Side-chain chemistry at a minibinder interface

A protein surface that mixes hydrophobic and charged side chains poses a double problem: a partner must cover the nonpolar groups without stripping water from charges it cannot compensate. The target here, the NADH:ubiquinone oxidoreductase intermediate-associated protein 30 domain-containing protein of Aliiroseovarius crassostreae, presents such a surface, built mostly of strands. All structures and binding effects described are computed, not measured.

The target sequence is: MKSGIRLERSSPLLISAFTQARNSPAFTEKRTQSINGRTENKTTTYLNALMPTVLKNDRGTFEFAYGQDLSSKIKALRRGPLTTALTLLVNGKQTNTGRFTLTFIQESSVKIGQCRYKTWVVKAEHFLNGRGTNPFVQHYSPELGISLGAIKLDADGTPLTSVEFDRISTVK

The starting minibinder, of 84 residues, is: MRKSLREILEELGPDAFEALFDRYLDQGLDDGERLFARLKREARRRGVRLPPGYSEDDFLIDENLEFQSPDAFRELRRRLRRRR

In the starting complex, the binder's fourth helix places Ile61, Asn64 and Leu65 against a region containing target Phe62, Phe64, Leu88 and Val90. Binder Asp58 and Asp62 pair with target Arg131, and binder Glu63 with target Arg59. Each variant is made from the running best, initially this design.

The binding outcome predicted for Gly28 to Trp, Ile61 to Trp and Gln68 to Trp is a large loss. Binder Ile61 originally rests against target Leu88, Val90, Thr95 and Arg131, while loop residues Gly28 and Gln68 respectively graze target Arg38 and meet target Phe136. The variant cannot be placed reliably. Crowding by the indole rings is plausible, but no single substitution can be blamed.

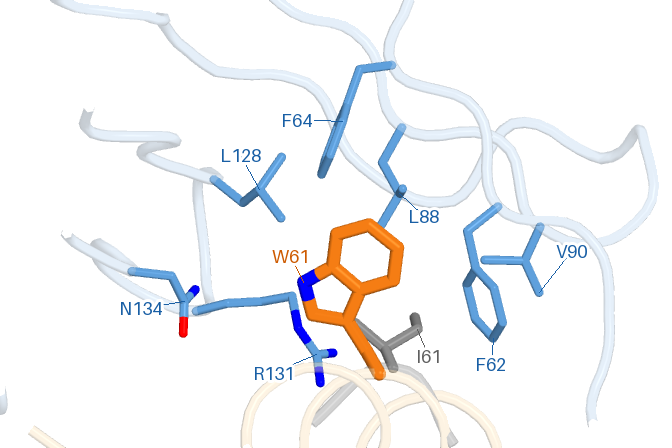
Ile61 to Trp is overlaid on the earlier pose near target Leu88, Val90 and Arg131, with the old side chain gray, the new one orange and target residues blue. These views use one predicted model apiece and draw its polar contacts as dashes; only those that persist from model to model count as bonds in the text.

With Gly32 to Met applied, predicted binding is greatly reduced. This glycine in the binder's third helix has no persistent target contact, and the variant has no dependable bound arrangement, so the contacts leave the loss unexplained.

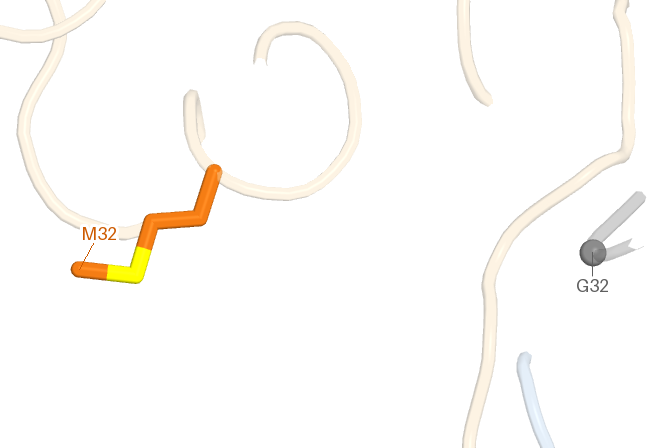
Gly32 to Met is overlaid on the earlier pose, with no target residue near enough to draw.

There is reason to expect that Arg2 to Tyr, Gln27 to Met and Glu66 to Ser together make binding weaker. Binder Arg2, in a loop, hydrogen-bonds to the backbone of target Gly130 and lies against target Arg131, whereas the other two residues only brush the target. Disturbing the arginine may matter, although the variant's placement is too uncertain to tell.

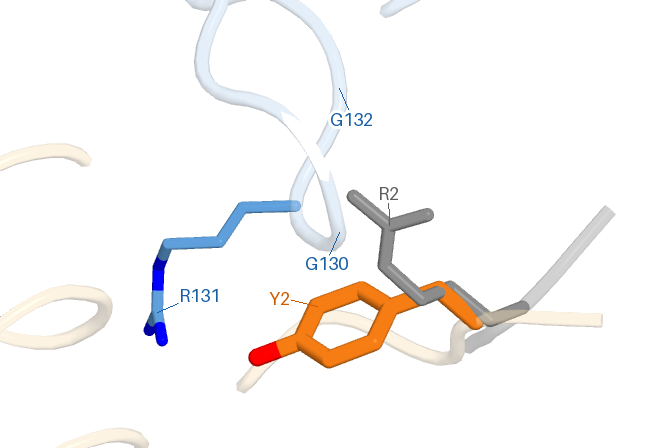
Arg2 to Tyr is overlaid on the earlier pose beside target Gly130, Arg131 and Gly132.

As modelled, Asp62 to Phe is a large loss for binding. The binder's aspartate forms a salt bridge from the fourth helix to target Arg131, which a phenyl ring cannot reproduce. No reliable complex emerges, and since this substitution stands alone, the result suggests that the charge pair helps to position the helix.

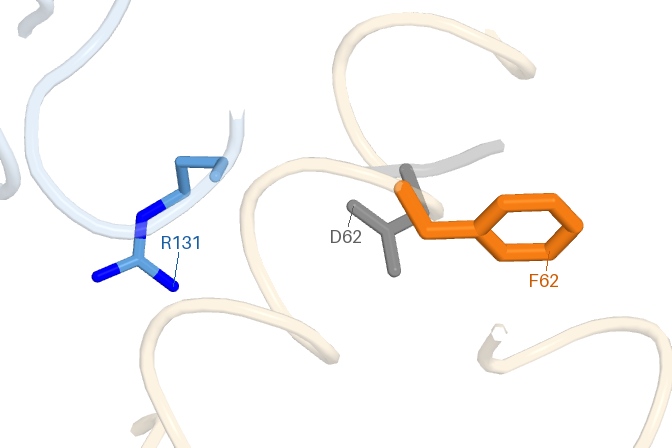
Asp62 to Phe is shown with target Arg131.

Grafting Ser69 to Phe onto the running best is predicted to improve its grip. The serine, in the loop after the binder's fourth helix, only skims target Gln33. The phenylalanine settles against target Phe136, Ala150, Ile151, Lys152, Thr161, Ser162 and Val163, and neighbouring binder Pro70 gains contact with target Leu14 and Val163. The ring probably buries nonpolar surface that a small hydroxyl side chain cannot cover. This variant becomes the running best.

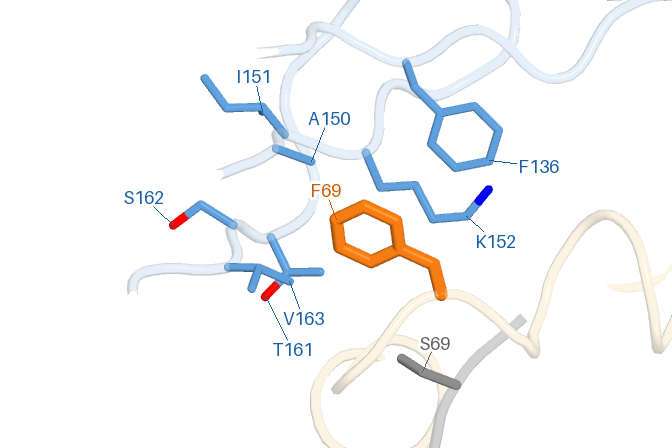
Ser69 to Phe is shown among target residues including Phe136, Ala150, Ile151 and Val163.

For Leu25 to Phe, Glu66 to Asp and Asp71 to Glu, the computed outcome against the running best is a large loss. Binder position 25, in the second helix, shifts from target Asn36 to Ile35, and position 66 loses a backbone hydrogen bond with target Lys152. Binder Glu71 keeps the salt bridge to target Arg9. Despite new contacts elsewhere, binder Phe69 leaves target Ala150 and Ile151, so a less well seated ring may contribute.

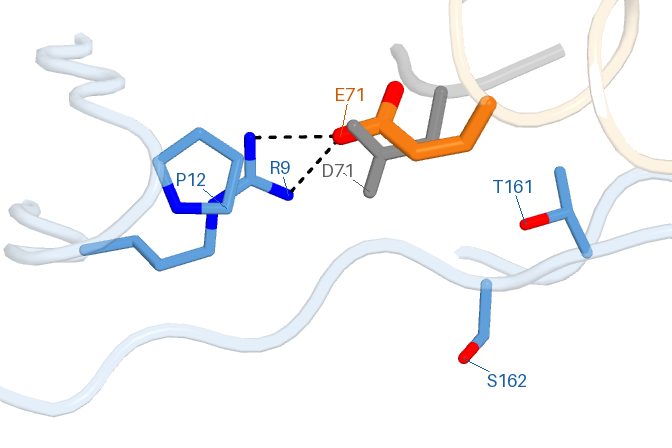
Asp71 to Glu is shown with target Arg9, Pro12, Thr161 and Ser162.

With Leu25 to Ile applied, predicted binding is roughly maintained. Both isomers lie against target Asn36, suggesting that this contact is indifferent to where the side chain branches. The running best keeps its leucine.

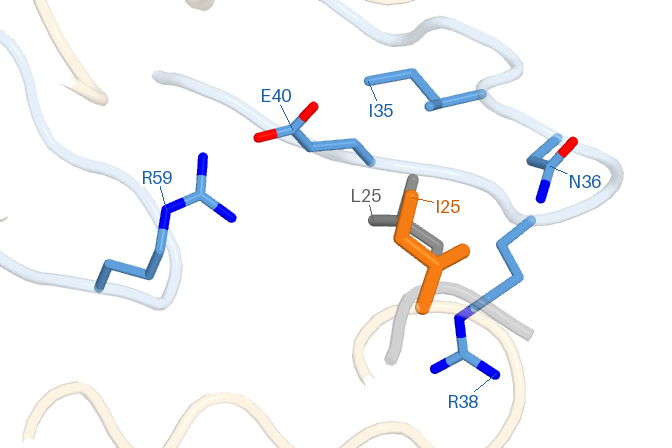
Leu25 to Ile is shown near target Ile35, Asn36 and Arg38.

Phe73 to Leu can be expected to make binding weaker. Neither side chain, in the binder's fifth helix, keeps a steady hold on the target, so the contacts offer no explanation. The ring might instead support the binder's own fold.

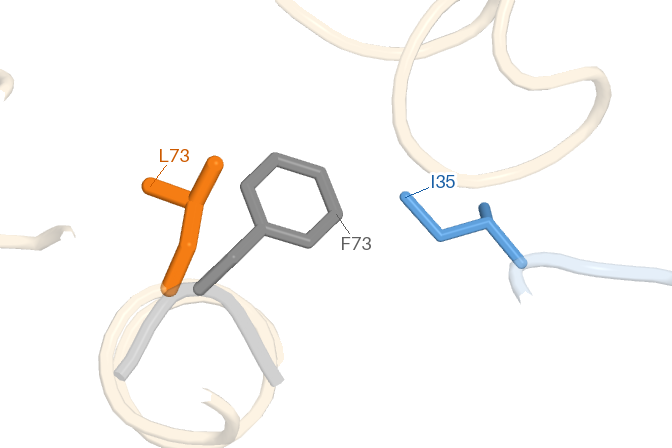
Phe73 to Leu is shown with target Ile35.

Taken together, Glu66 to His, Pro70 to Ala and Ala72 to Val are a large predicted loss. Binder Pro70 lies against target Leu14, Arg31 and Val163, whereas the alanine meets target Gln33 and Ile35. Binder Val72 preserves contact with target Lys152, but His66 loses the backbone hydrogen bond to it, and binder Phe69 parts from target Ile151 and Lys152. Proline's rigidity may help present the aromatic ring, though its role is not isolated.

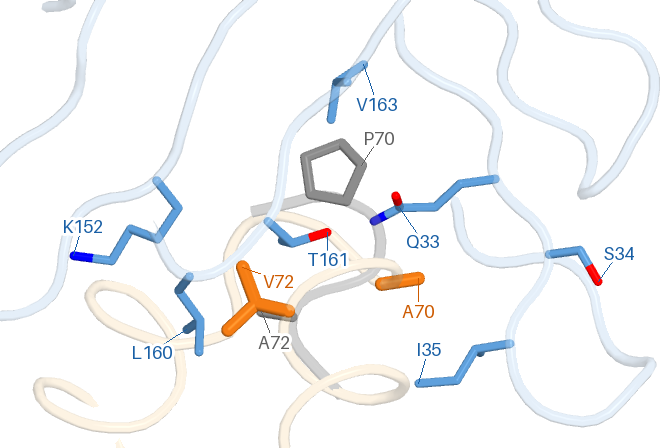
Pro70 to Ala and Ala72 to Val are shown near target Gln33, Ile35, Lys152 and Val163.

Grafting Leu29 to Tyr, Gly32 to Met and Glu56 to Phe onto the running best improves its modelled grip. None of the old residues touches the target consistently. Now binder Tyr29, in a loop, and Met32 both lie against target Arg59, whose flat guanidinium group and aliphatic stem can accept aromatic and nonpolar neighbours. Binder Phe56 makes no lasting contact, while Leu65 gains one with target Asn134. Because Met32 alone fares badly in the starting design, its effect appears to depend on context. All three substitutions are carried forward.

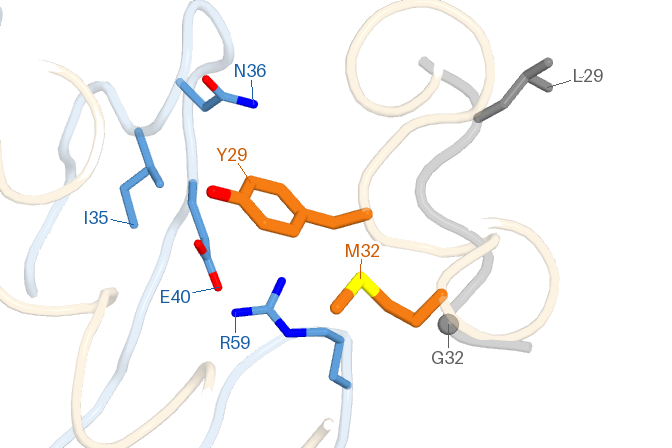
Leu29 to Tyr and Gly32 to Met are shown near target Glu40 and Arg59, with the old binder overlaid on the new pose.

The binding outcome computed for Leu60 to Asp, Glu63 to Trp and Glu75 to Met is a large loss. In the running best, Leu60 lightly touches target Arg59 and Phe62, Glu63 pairs with that arginine, and Glu75 rests on target Leu160 and Thr161. The variant has no trustworthy placement. New charge and bulk on the fourth helix may be hard to accommodate, but their effects cannot be separated.

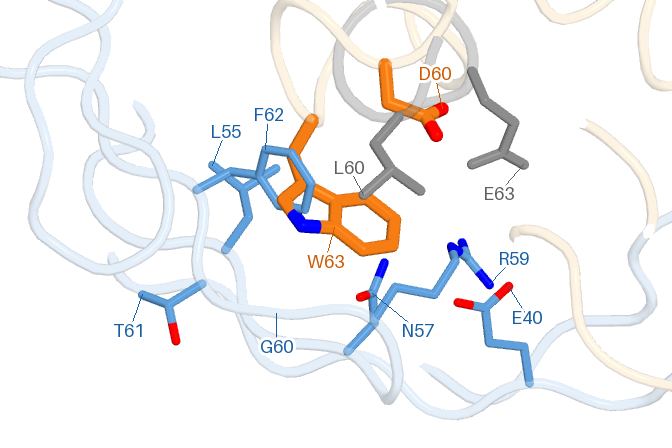
Glu63 to Trp and Leu60 to Asp are overlaid on the earlier pose near target Asn57, Arg59 and Phe62.

With Arg6 to Asn, Phe73 to Ser and Arg74 to Thr applied, binding is expected to fall sharply. The shorter side chains give up the contacts of binder Arg6, in the first helix, with target Leu160, and of binder Arg74 with target Pro12. A new salt bridge from binder Asp57 to target Lys93 apparently does not compensate. Removing binder Phe73 may also contribute, as the leucine variant suggests.

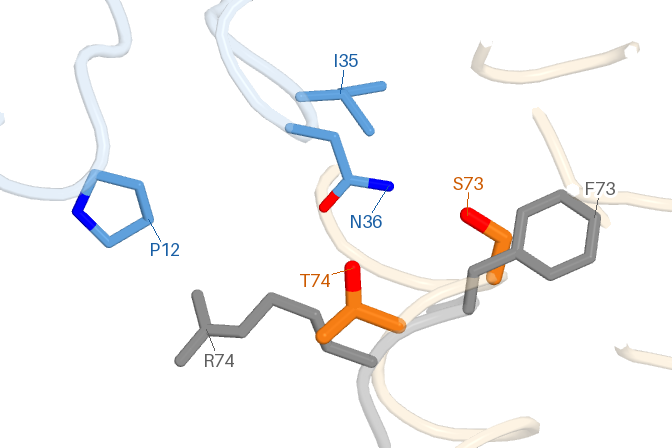
Arg74 to Thr and Phe73 to Ser are shown with target Pro12, Ile35 and Asn36.

There is reason to expect that Gly28 to Asn, Tyr29 to Trp and Asp58 to Glu make binding much weaker. Beforehand, binder Gly28 grazes target Arg38, Tyr29 lies on target Arg59, and Asp58 holds target Arg131 by a salt bridge and a backbone hydrogen bond. The new contacts cannot be assigned reliably. Both variants that replace binder Gly28 fare badly, which hints at a need for glycine's flexibility without isolating it.

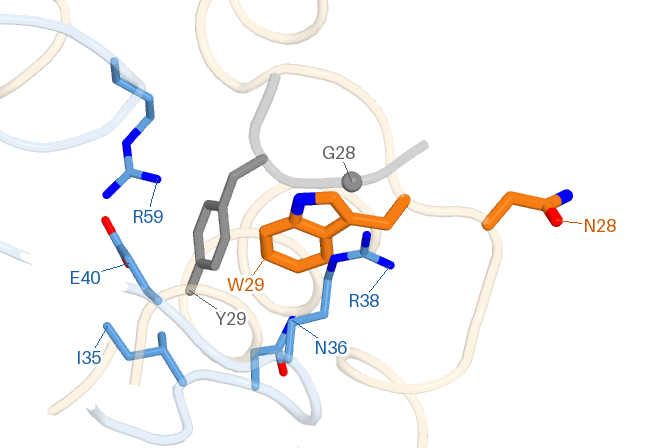
Tyr29 to Trp and Gly28 to Asn are overlaid on the earlier pose near target Asn36, Arg38 and Arg59.

Tried again on the present running best, Leu25 to Ile is essentially a non-event for predicted binding. The isoleucine again preserves the contact with target Asn36, as suits a side chain of equal size and similar hydrophobicity, and the running best is unchanged.

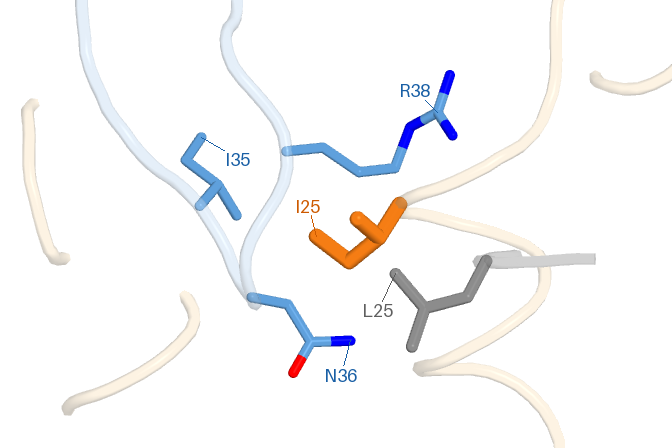
Leu25 to Ile is shown with target Ile35, Asn36 and Arg38, with the old binder overlaid on the new pose.

Introducing Arg6 to Lys, Phe67 to Arg and Arg74 to Tyr greatly loosens the modelled grip. Binder Arg67, replacing a loop residue with no stable target contact, forms a salt bridge with target Glu40 but also approaches target Arg59. Binder Lys6 leaves target Leu160 for the vicinity of target Lys152, so repulsion may act at both places. In addition, binder Tyr74 only brushes target Ile35, and binder Glu75 loses target Leu160 and Thr161.

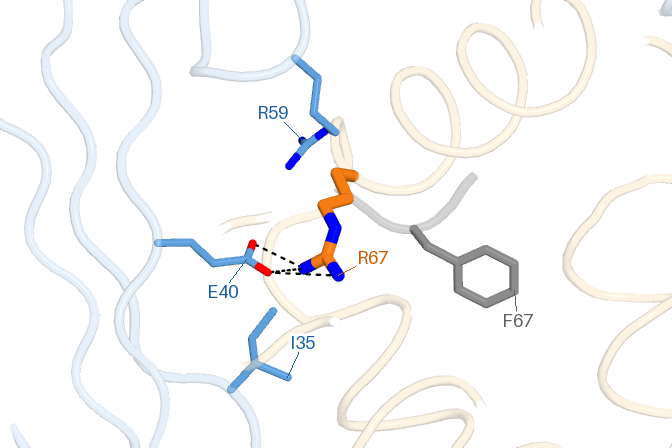
Phe67 to Arg is shown with target Ile35, Glu40 and Arg59.

The predicted outcome for Leu25 to Ile, Glu63 to Ile and Arg74 to Lys, relative to the running best, is a gain. Binder Ile63 gives up the salt bridge to target Arg59 but still lies against it, and binder Tyr24 gains a hydrogen bond to that arginine. Meanwhile, binder positions 25 and 74 lose target Asn36 and Pro12 respectively, and Asp58 loses its backbone hydrogen bond with target Arg131. Since Ile25 alone is neutral, the gain presumably involves the other substitutions, perhaps through a better fit around target Arg59, though the contacts explain it only partly. All three are retained.

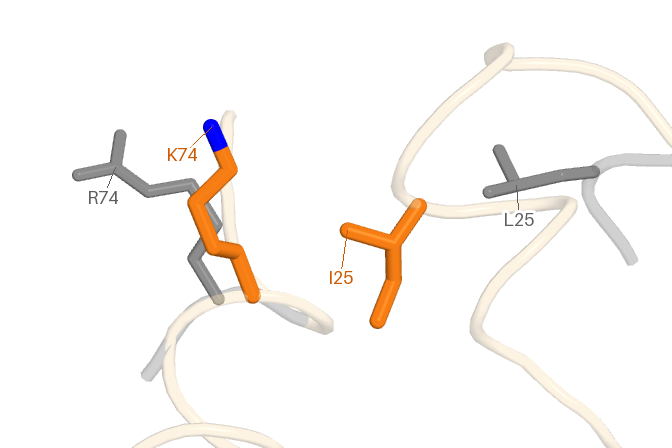
Leu25 to Ile and Arg74 to Lys are shown with the old binder overlaid on the new pose and no target residue near enough to draw.

With Ala72 to Ser, Lys74 to Pro and Arg78 to Glu applied, computed binding is reduced. These positions in the binder's fifth helix make no firm target contact before or after, although Ser72 just reaches target Lys152. Binder Phe69 gains target Ser162, while binder Leu65 loses target Asn134. These small shifts explain little; proline may distort the helix.

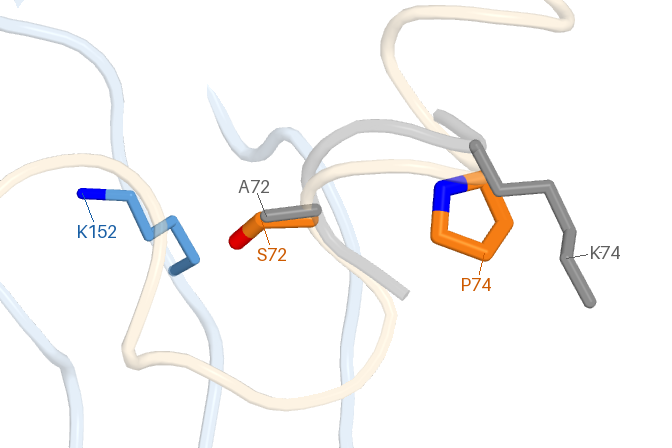
Ala72 to Ser and Lys74 to Pro are shown with target Lys152.

The best design overall therefore carries Leu25 to Ile, Leu29 to Tyr, Gly32 to Met, Glu56 to Phe, Glu63 to Ile, Ser69 to Phe and Arg74 to Lys. Its interface is modelled with confidence, and it is predicted to bind far better than the starting design.

Its sequence is: MRKSLREILEELGPDAFEALFDRYIDQGYDDMERLFARLKREARRRGVRLPPGYSFDDFLIDINLEFQFPDAFKELRRRLRRRR

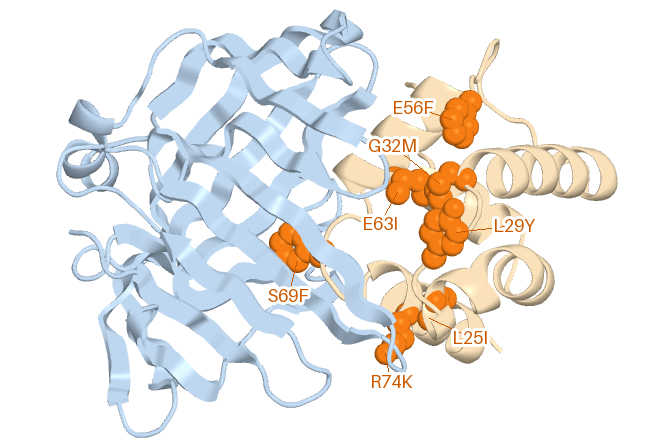
The final complex is shown with the target pale blue, the binder pale orange and the side chains that differ from the start as orange spheres.

The predictions favor a binder that covers the target's nonpolar patches and pairs with the arginines around them. The clearest gain comes from an aromatic ring at binder position 69, set against target Phe136, Ala150, Ile151 and Val163, with binder Pro70 beside it. On the binder's fourth helix, aliphatic Ile61 and Leu65 cover target Leu88, Val90, Phe64 and Leu128. Binder Asp58 and Asp62 supply carboxylates to target Arg131, as Asp71 does to target Arg9, although only Asp62 is tested alone. Target Arg59 accepts nonpolar packing from binder Met32 and Ile63 with a hydrogen bond from Tyr24, an arrangement reached only through combined substitutions.

The predictions disfavor replacing binder Asp62 with a hydrophobic ring or shrinking Phe73, despite the latter's slight contact with the target. More tentatively, because the evidence comes from grouped substitutions, they argue against replacing binder Gly28 or Pro70, placing tryptophan at positions 61 or 63, bringing positive charge near target Arg59 or Lys152, and making changes that unseat binder Phe69.